Engineer: The surface our nanobody covers on a bacterial DUF3795 domain-containing protein spans loops and helices, mixing hydrophobic and charged side chains.

Target: MMEEILTRCGYRCDLCLAYRPNVEAYPSNQQTLSDGWHKYFGFRIPPEQIICDGCMANEPGLIDTACPVRPCVIERGYANCSQCPDYGCEKLVERLVVYEDIAARAGGAIPEEDRTRFIAPYENQRRLEQLRREAH

Starting binder: QVQLVESGGGLVQAGDSLRLSCAASGRNVYNLGMGWFRQAPGKERERVASIYSLAGATDYADSVKGRFTISRDNAKRTLYLQMNTLKPEDTAVYYCAALTLRGDEYWGQGTQVTVSS

The two are predicted to dock like this:
Amino acid sequence: MMEEILTRCGYRCDLCLAYRPNVEAYPSNQQTLSDGWHKYFGFRIPPEQIICDGCMANEPGLIDTACPVRPCVIERGYANCSQCPDYGCEKLVERLVVYEDIAARAGGAIPEEDRTRFIAPYENQRRLEQLRREAH
Amino acid sequence: QVQLVESGGGLVQAGDSLRLSCAASGRNVYNLGMGWFRQAPGKERERVASIYSLAGATDYADSVKGRFTISRDNAKRTLYLQMNTLKPEDTAVYYCAALTLRGDEYWGQGTQVTVSS
């Protein structure tokens, strides 16, 4: 059973089909996620390149090599962006995923299986905002 | 706002090379992917090449594989398209585009490439 892995920007690596333990358990995840990311986010990554050690790993091989949030959070010494006094900065805002925005682009409600596999791992705005509410 | 400006187009002979550049300005937003598209007179715009921040993945239209190379310099906020062994069929207006995680699309105004026999 895999524990929850909440990243610095509020993603969930344990839920991500590209996470190395998940790909090792289900190699078909690579093709599935290539198709799902293309369907809902519009980009296409060749399946053989869809593998990631996770943002929280030490010296990881990351699929997102240009993320500006990870180095910022590490330098500032927070667990994630919810703890930062500059919450809502440009670096974070451009990485926020909100289900309603994705559904609107898709033309309506997204089937539950598709949401679970392709959207929910990255639905970070609600997670970070919940953490901020709990801190006060 | 983000602006994309293409340059490097021109008139060349078949077999020549050109390098197109696309400079981004304005807000420094995270782009999931960037690409080059082209449109010949009377034809639909078609994708030529894409490059993504994820895995550094690249993808090319069949008609340009082995001849064109897309690359990106994030520090300079510039996207490149190296076009080798140009053919008259490559004649088109070439556009640079960017896609954000939020689903926004940004397009340049285009640069003309003309390849004569």
């Amino acid at each position: 059973m895999m524990e929850e892995i909440l990243t610095r920007c509020g993603y969930r690596c344990d839920l991500c089909l590209a996470y190395r333990p998940n790909v090792e358990a289900y190699p078909s995840n690579q093709q599935t996620l290539s198709d799902g990311w293309h369907k809902y986010f519009g980009f296409r990554i060749p399946p053989e390149q869809i593998i990631c050690d996770g943002c929280m790993a030490n010296e990881p091989g990351l699929i997102d090599t240009a993320c500006p949030v990870r180095p910022c959070v590490i330098e500032r010494g927070y667990a994630n962006c919810s703890q930062c006094p500059d919450y809502g900065c440009e670096k974070l805002v451009e990485r926020l995923v909100v289900y309603e925005d994705i559904a609107a682009r898709a033309g309506g409600a997204i089937p539950e299986e598709d949401r679970t596999r392709f959207i929910a791992p990255y639905e970070n705005q609600r997670r970070l905002e919940q953490l901020r509410r709990e801190a006060h | 706002q983000v602006q994309l400006v293409e340059s490097g187009g021109g008139l060349v002979q078949a077999g020549d090379s050109l390098r197109l550049s696309c400079a981004a300005s304005g807000r420094n937003v995270y782009n999931l992917g960037m690409g080059w598209f082209r449109q010949a007179p009377g034809k639909e715009r078609e994708r030529v090449a894409s490059i993504y921040s994820l895995a550094g993945a690249t993808d090319y239209a069949d008609s340009v594989k082995g001849r064109f190379t897309i690359s990106r310099d994030n520090a300079k906020r510039t996207l490149y398209l190296q076009m080798n062994t140009l053919k008259p069929e490559d004649t088109a207006v070439y556009y640079c585009a960017a896609l954000t995680l939020r689903g926004d699309e940004y397009w340049g105004q285009g640069t003309q490439v003309t390849v004569s026999s």

Analyst: With each chain numbered sequentially, not by an antibody scheme, CDR2 covers the target's hydrophobic patch of Trp37, Phe43, Ile45 and Ile63. CDR1 meets target Asp64 and Glu94, while CDR3 reaches Phe41 and Arg105. All structures and binding effects here are computed, with none tested experimentally.

Engineer: After N31L and L99R, does the binder attach better?

Analyst: Yes, it is predicted to attach better, so this variant becomes the template, the base for further mutations. CDR1 position 31 makes no steady contact before or after. In CDR3, Leu99 rests against target Gly42, whereas Arg99 sits near the like-charged target Arg105. These contacts do not explain the gain.

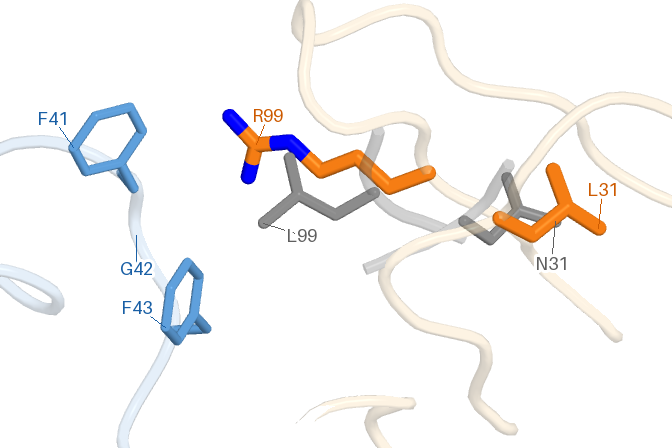
L99R and N31L, with old side chains gray, new ones orange, and target Phe41, Gly42 and Phe43 blue. The close-ups each come from a single predicted structure, whose polar contacts are dashed; some don't hold up in repeat predictions, and the text doesn't count them.

Engineer: True or false: Y30L with Y52Q would boost affinity.

Analyst: False; predicted affinity falls sharply, and the template stays. Binder Tyr30 hydrogen-bonds to target Asp64 and touches Ala66 and Pro68, while binder Tyr52 covers target Phe43 and Ile45. The variant has no reliable pose. Losing either ring could be responsible.

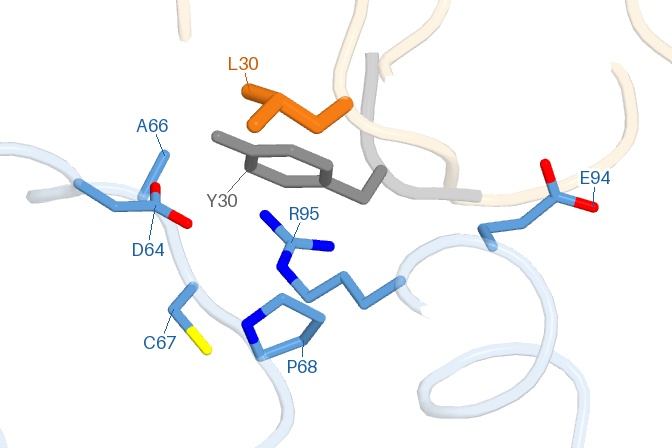
Y30L beside target Asp64, Ala66 and Pro68.

Engineer: Is the R27K, L54G variant predicted to bind more strongly?

Analyst: No, it appears far weaker and cannot be placed confidently. The template's Arg27 forms salt bridges with target Glu90 and Glu94, and its Leu54 sits in the hydrophobic patch. Lysine keeps the charge while glycine removes the side chain, so I suspect L54G, without proof.

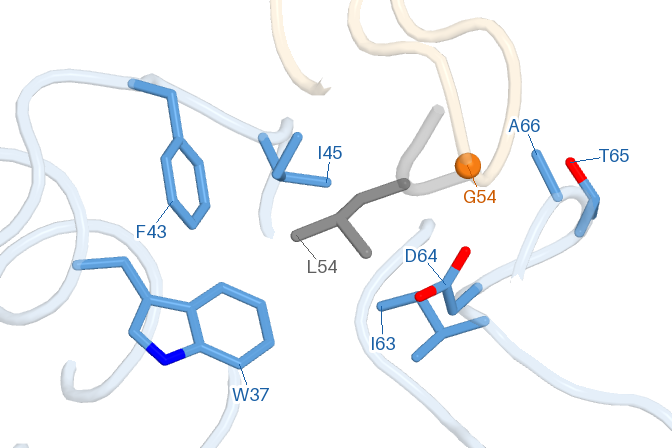
L54G laid onto the template's pose, with target Trp37, Phe43, Ile45 and Ile63.

Engineer: What is the net effect of L54F with G103S?

Analyst: A large predicted loss, with no dependable pose. Phenylalanine may be too bulky where binder Leu54 meets the patch. Alternatively, serine may disturb CDR3, where Gly103 only grazes target Arg105.

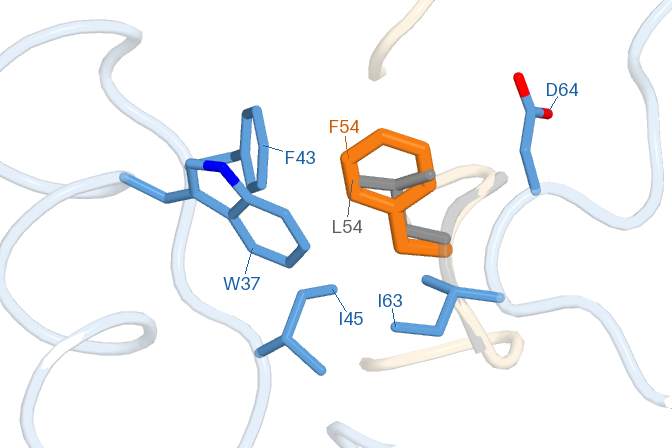
L54F among target Trp37, Phe43, Ile45 and Ile63.

Engineer: Does the binder attach better after R27D and Y52F?

Analyst: No, it is expected to attach much less well. Binder Asp27 loses the salt bridges to target Glu90 and Glu94, which probably repel it. Binder Phe52 keeps target Phe43 but trades Ile45 for Gly42. The pose shifts, costing binder Tyr30 its packing against target Asp64, and binder Leu54 its contact with target Ile63.

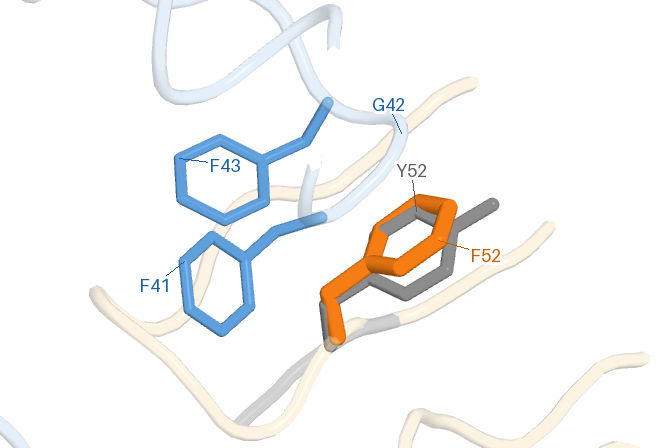
Y52F with the old binder laid onto the new pose, beside target Phe41, Gly42 and Phe43.

Engineer: True or false: L54M with D104H would raise affinity.

Analyst: True, computed affinity rises, and this becomes the template. Binder Met54 keeps leucine's partners. In CDR3, Asp104 lies near the like-charged target Glu94, whereas His104 touches and hydrogen-bonds to it, plausibly relieving repulsion. Binder Tyr30 also gains target Cys67 and Arg95, and binder Arg99 bonds to the target's Gly42 backbone. Neither mutation can take sole credit.

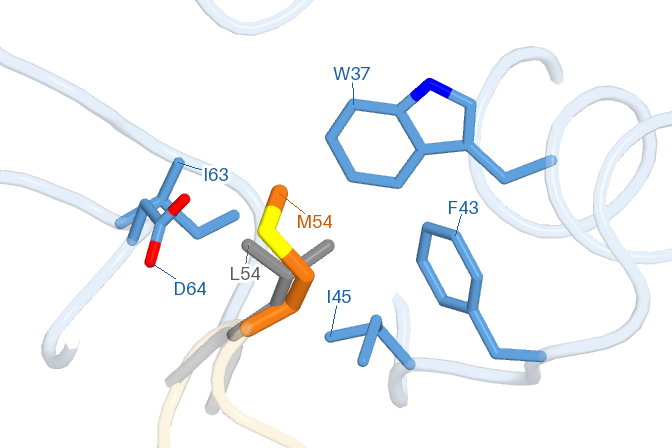
L54M among target Trp37, Phe43, Ile45 and Ile63.

Engineer: Is the M54L, R99E variant predicted to bind more strongly?

Analyst: No, it appears much weaker, and its placement is uncertain. The template's Met54 occupies the patch, and its Arg99 hydrogen-bonds to the backbone of target Phe41 and Gly42. Leucine fits earlier templates, so suspicion falls on glutamate, which cannot donate such bonds.

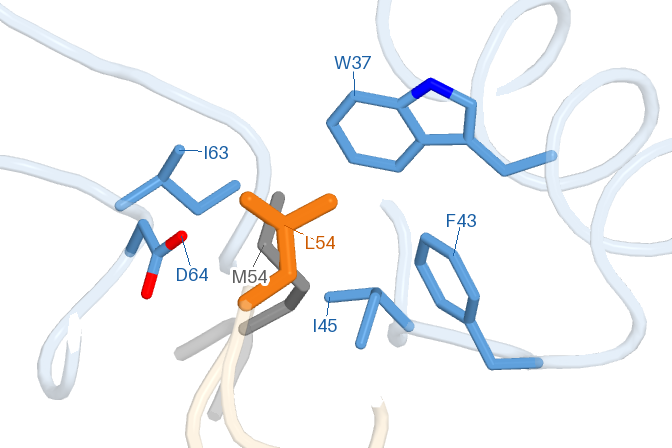
M54L laid onto the template's pose, with target Trp37, Phe43 and Ile63.

Engineer: What net effect do L32A and Y52W have?

Analyst: A predicted gain, and both join the template. In CDR1, Ala32 gives up leucine's contact with target Phe43. In CDR2, Trp52 spans target Phe43 and Ile45, where the previous template's tyrosine reaches only Phe43. The smaller residue may make room for the larger ring.

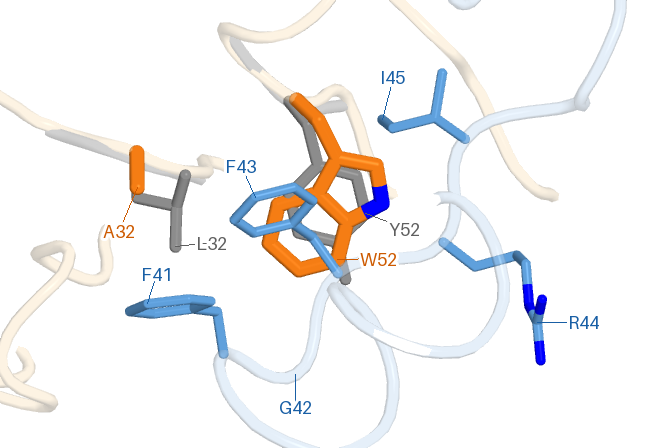
Y52W and L32A beside target Phe43, Arg44 and Ile45.

Engineer: After Y30T and R102L, is attachment better?

Analyst: No, modelled attachment is far poorer, with no trustworthy pose. Binder Tyr30 bonds to target Asp64 and lies against Ala66, Cys67, Pro68, Glu94 and Arg95, a span threonine probably cannot cover. Leucine also cannot keep binder Arg102's salt bridge to target Asp101.

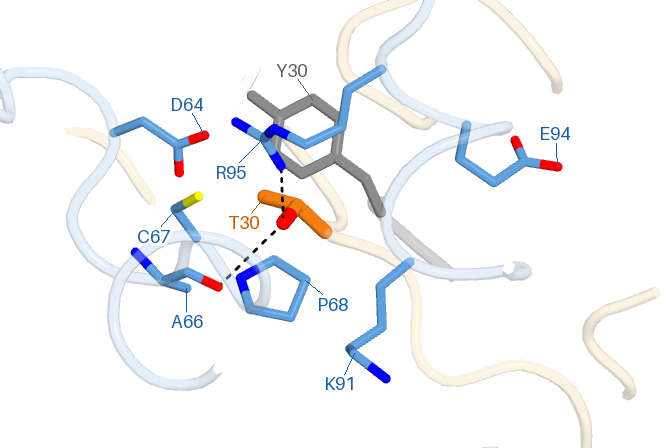
Y30T beside target Asp64, Pro68, Glu94 and Arg95.

Engineer: True or false: M54L with G56H would boost affinity.

Analyst: False; predicted affinity drops steeply. Binder Leu54 retains methionine's partners. Binder His56 hydrogen-bonds to target Thr65, which glycine only brushes, but binder Ser53 and framework Asn74 lose their bonds to Thr65. The new contact may displace more valuable ones.

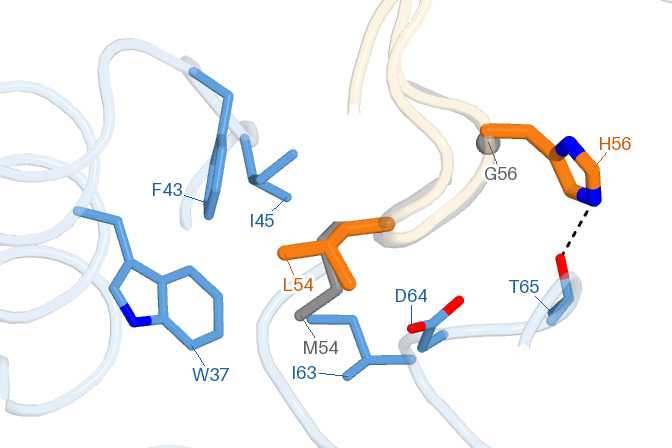
M54L and G56H with target Phe43, Ile63 and Thr65.

Engineer: Is the W52Y, H104D variant predicted to bind more strongly?

Analyst: No, it appears far weaker. Binder Tyr52 still covers target Phe43 and Ile45, adding Arg44, but binder Asp104 replaces a hydrogen bond to target Glu94 with likely repulsion. Binder Ser53 also loses its bonds to target Thr65, and binder Met54 leaves target Ile63.

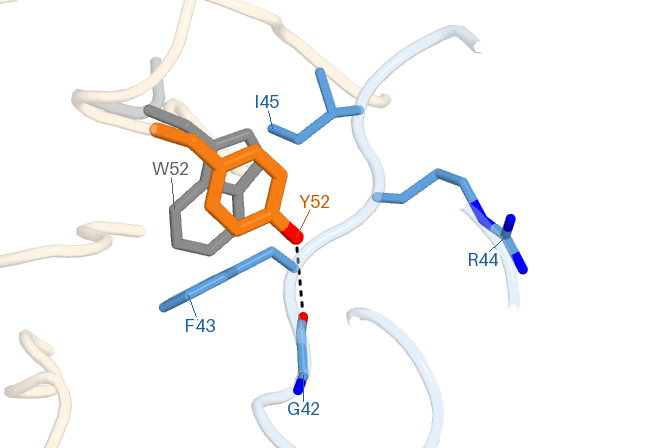
W52Y beside target Phe43, Arg44 and Ile45.

Engineer: What is the net effect of V29K with S53N?

Analyst: A large computed loss, although binder Lys29 turns valine's packing against target Glu94 into a salt bridge. Binder Asn53 keeps the backbone bonds to target Thr65 but lacks serine's bonds to Asp64 and Ala66. Binder Asn74 and His104 lose hydrogen bonds too. Together, these losses seem to outweigh the bridge.

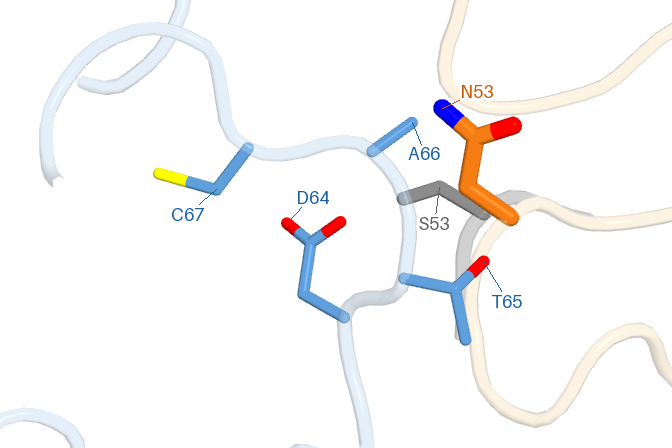
S53N beside target Asp64, Thr65 and Ala66.

Engineer: Do G56T and R102I make the binder attach better?

Analyst: No, it is predicted to attach far less well. Binder Thr56 gains a hydrogen bond to target Gln49, but binder Ser53 again loses its bonds to target Thr65. Binder Ile102 lies against target Glu94, Arg95 and Leu96 and keeps the backbone bond to Arg105, yet forfeits the Asp101 salt bridge. Either loss could matter.

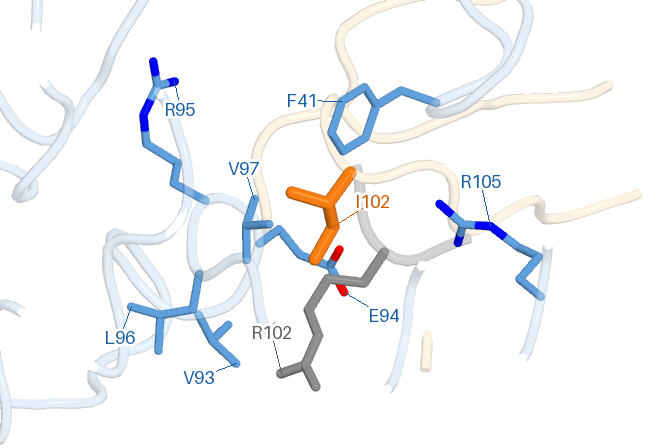
R102I with target Glu94, Arg95, Leu96 and Arg105.

Engineer: True or false: G56H with T100A would increase affinity.

Analyst: False; expected affinity is much lower, and no convincing pose emerges. Alanine lacks the hydroxyl with which binder Thr100 can bond to target Glu94, and histidine replacing binder Gly56 may again crowd target Thr65.

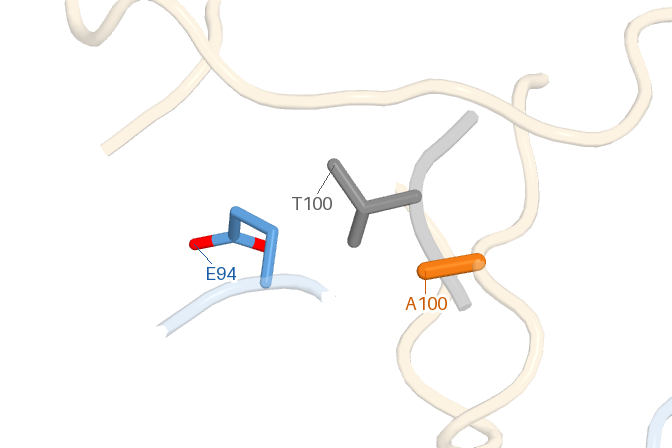
T100A beside target Glu94.

Engineer: Is the Y30D, T100H variant predicted to bind more strongly?

Analyst: No, it appears much weaker, with its position unresolved. Aspartate replaces binder Tyr30's ring with a negative charge near target Asp64 and Glu94, probably a poor match. Histidine may also fail to reproduce binder Thr100's bond to target Glu94.

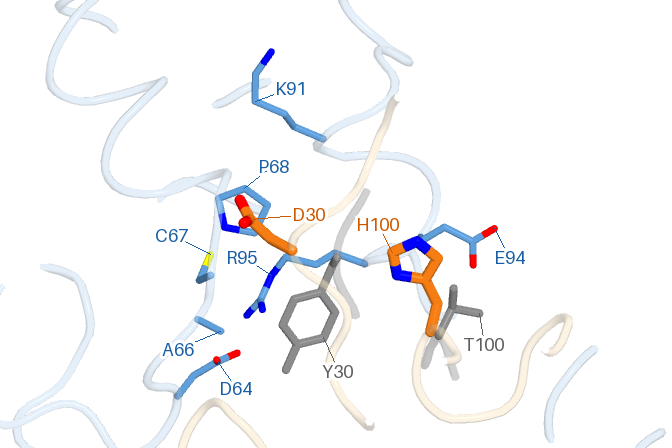
Y30D and T100H laid onto the template's pose, with target Asp64, Pro68 and Glu94.

Engineer: What is the net effect of S53R with G56K?

Analyst: A large predicted loss, without a reliable pose. Binder Ser53 hydrogen-bonds along target Asp64, Thr65 and Ala66, with binder Gly56 close by. Long side chains probably obstruct such a close approach.

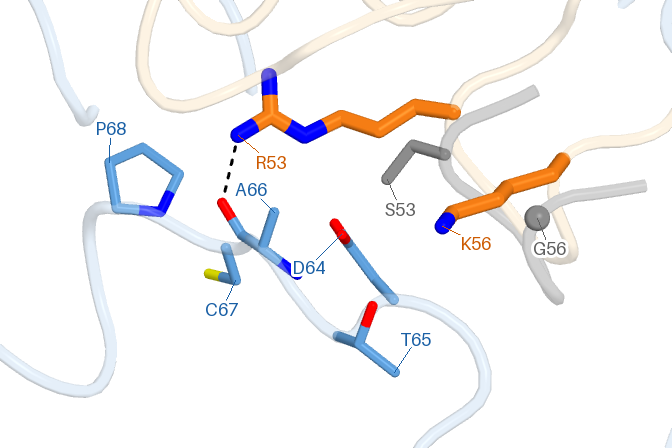
S53R and G56K beside target Asp64, Thr65 and Ala66.

Engineer: Which design comes out best overall?

Analyst: The template carrying N31L, L32A, Y52W, L54M, L99R and D104H. Its modelled interface is confident, and its predicted binding is far better than the starting binder's.

Final binder: QVQLVESGGGLVQAGDSLRLSCAASGRNVYLAGMGWFRQAPGKERERVASIWSMAGATDYADSVKGRFTISRDNAKRTLYLQMNTLKPEDTAVYYCAARTLRGHEYWGQGTQVTVSS

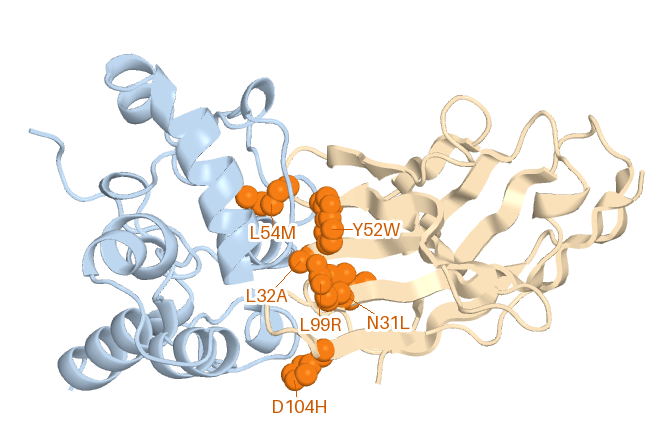
The whole final complex, with the target pale blue, the binder pale orange and side chains that differ from the start as orange spheres.

Engineer: What does this target want from a binder?

Analyst: The predictions favor hydrophobic cover for the patch around target Phe43, from binder Met54 and from Trp52 paired with Ala32. Along target Asp64 to Pro68, they favor the binder's aromatic Tyr30, small hydrogen-bonding Ser53 and unobtrusive Gly56. The target's acidic residues suit positive or hydrogen-bonding partners: binder Arg27 for Glu90, binder Thr100 and His104 for Glu94, and binder Arg102 for Asp101. Binder Arg99 supplies a donor to the target's Gly42 backbone.

They disfavor acidic residues at binder positions 27, 30, 99 and 104, added bulk at 53 or 56, glycine or phenylalanine at 54, and new contacts that cost existing hydrogen bonds. Because the mutations come in pairs, each single-position preference remains an inference.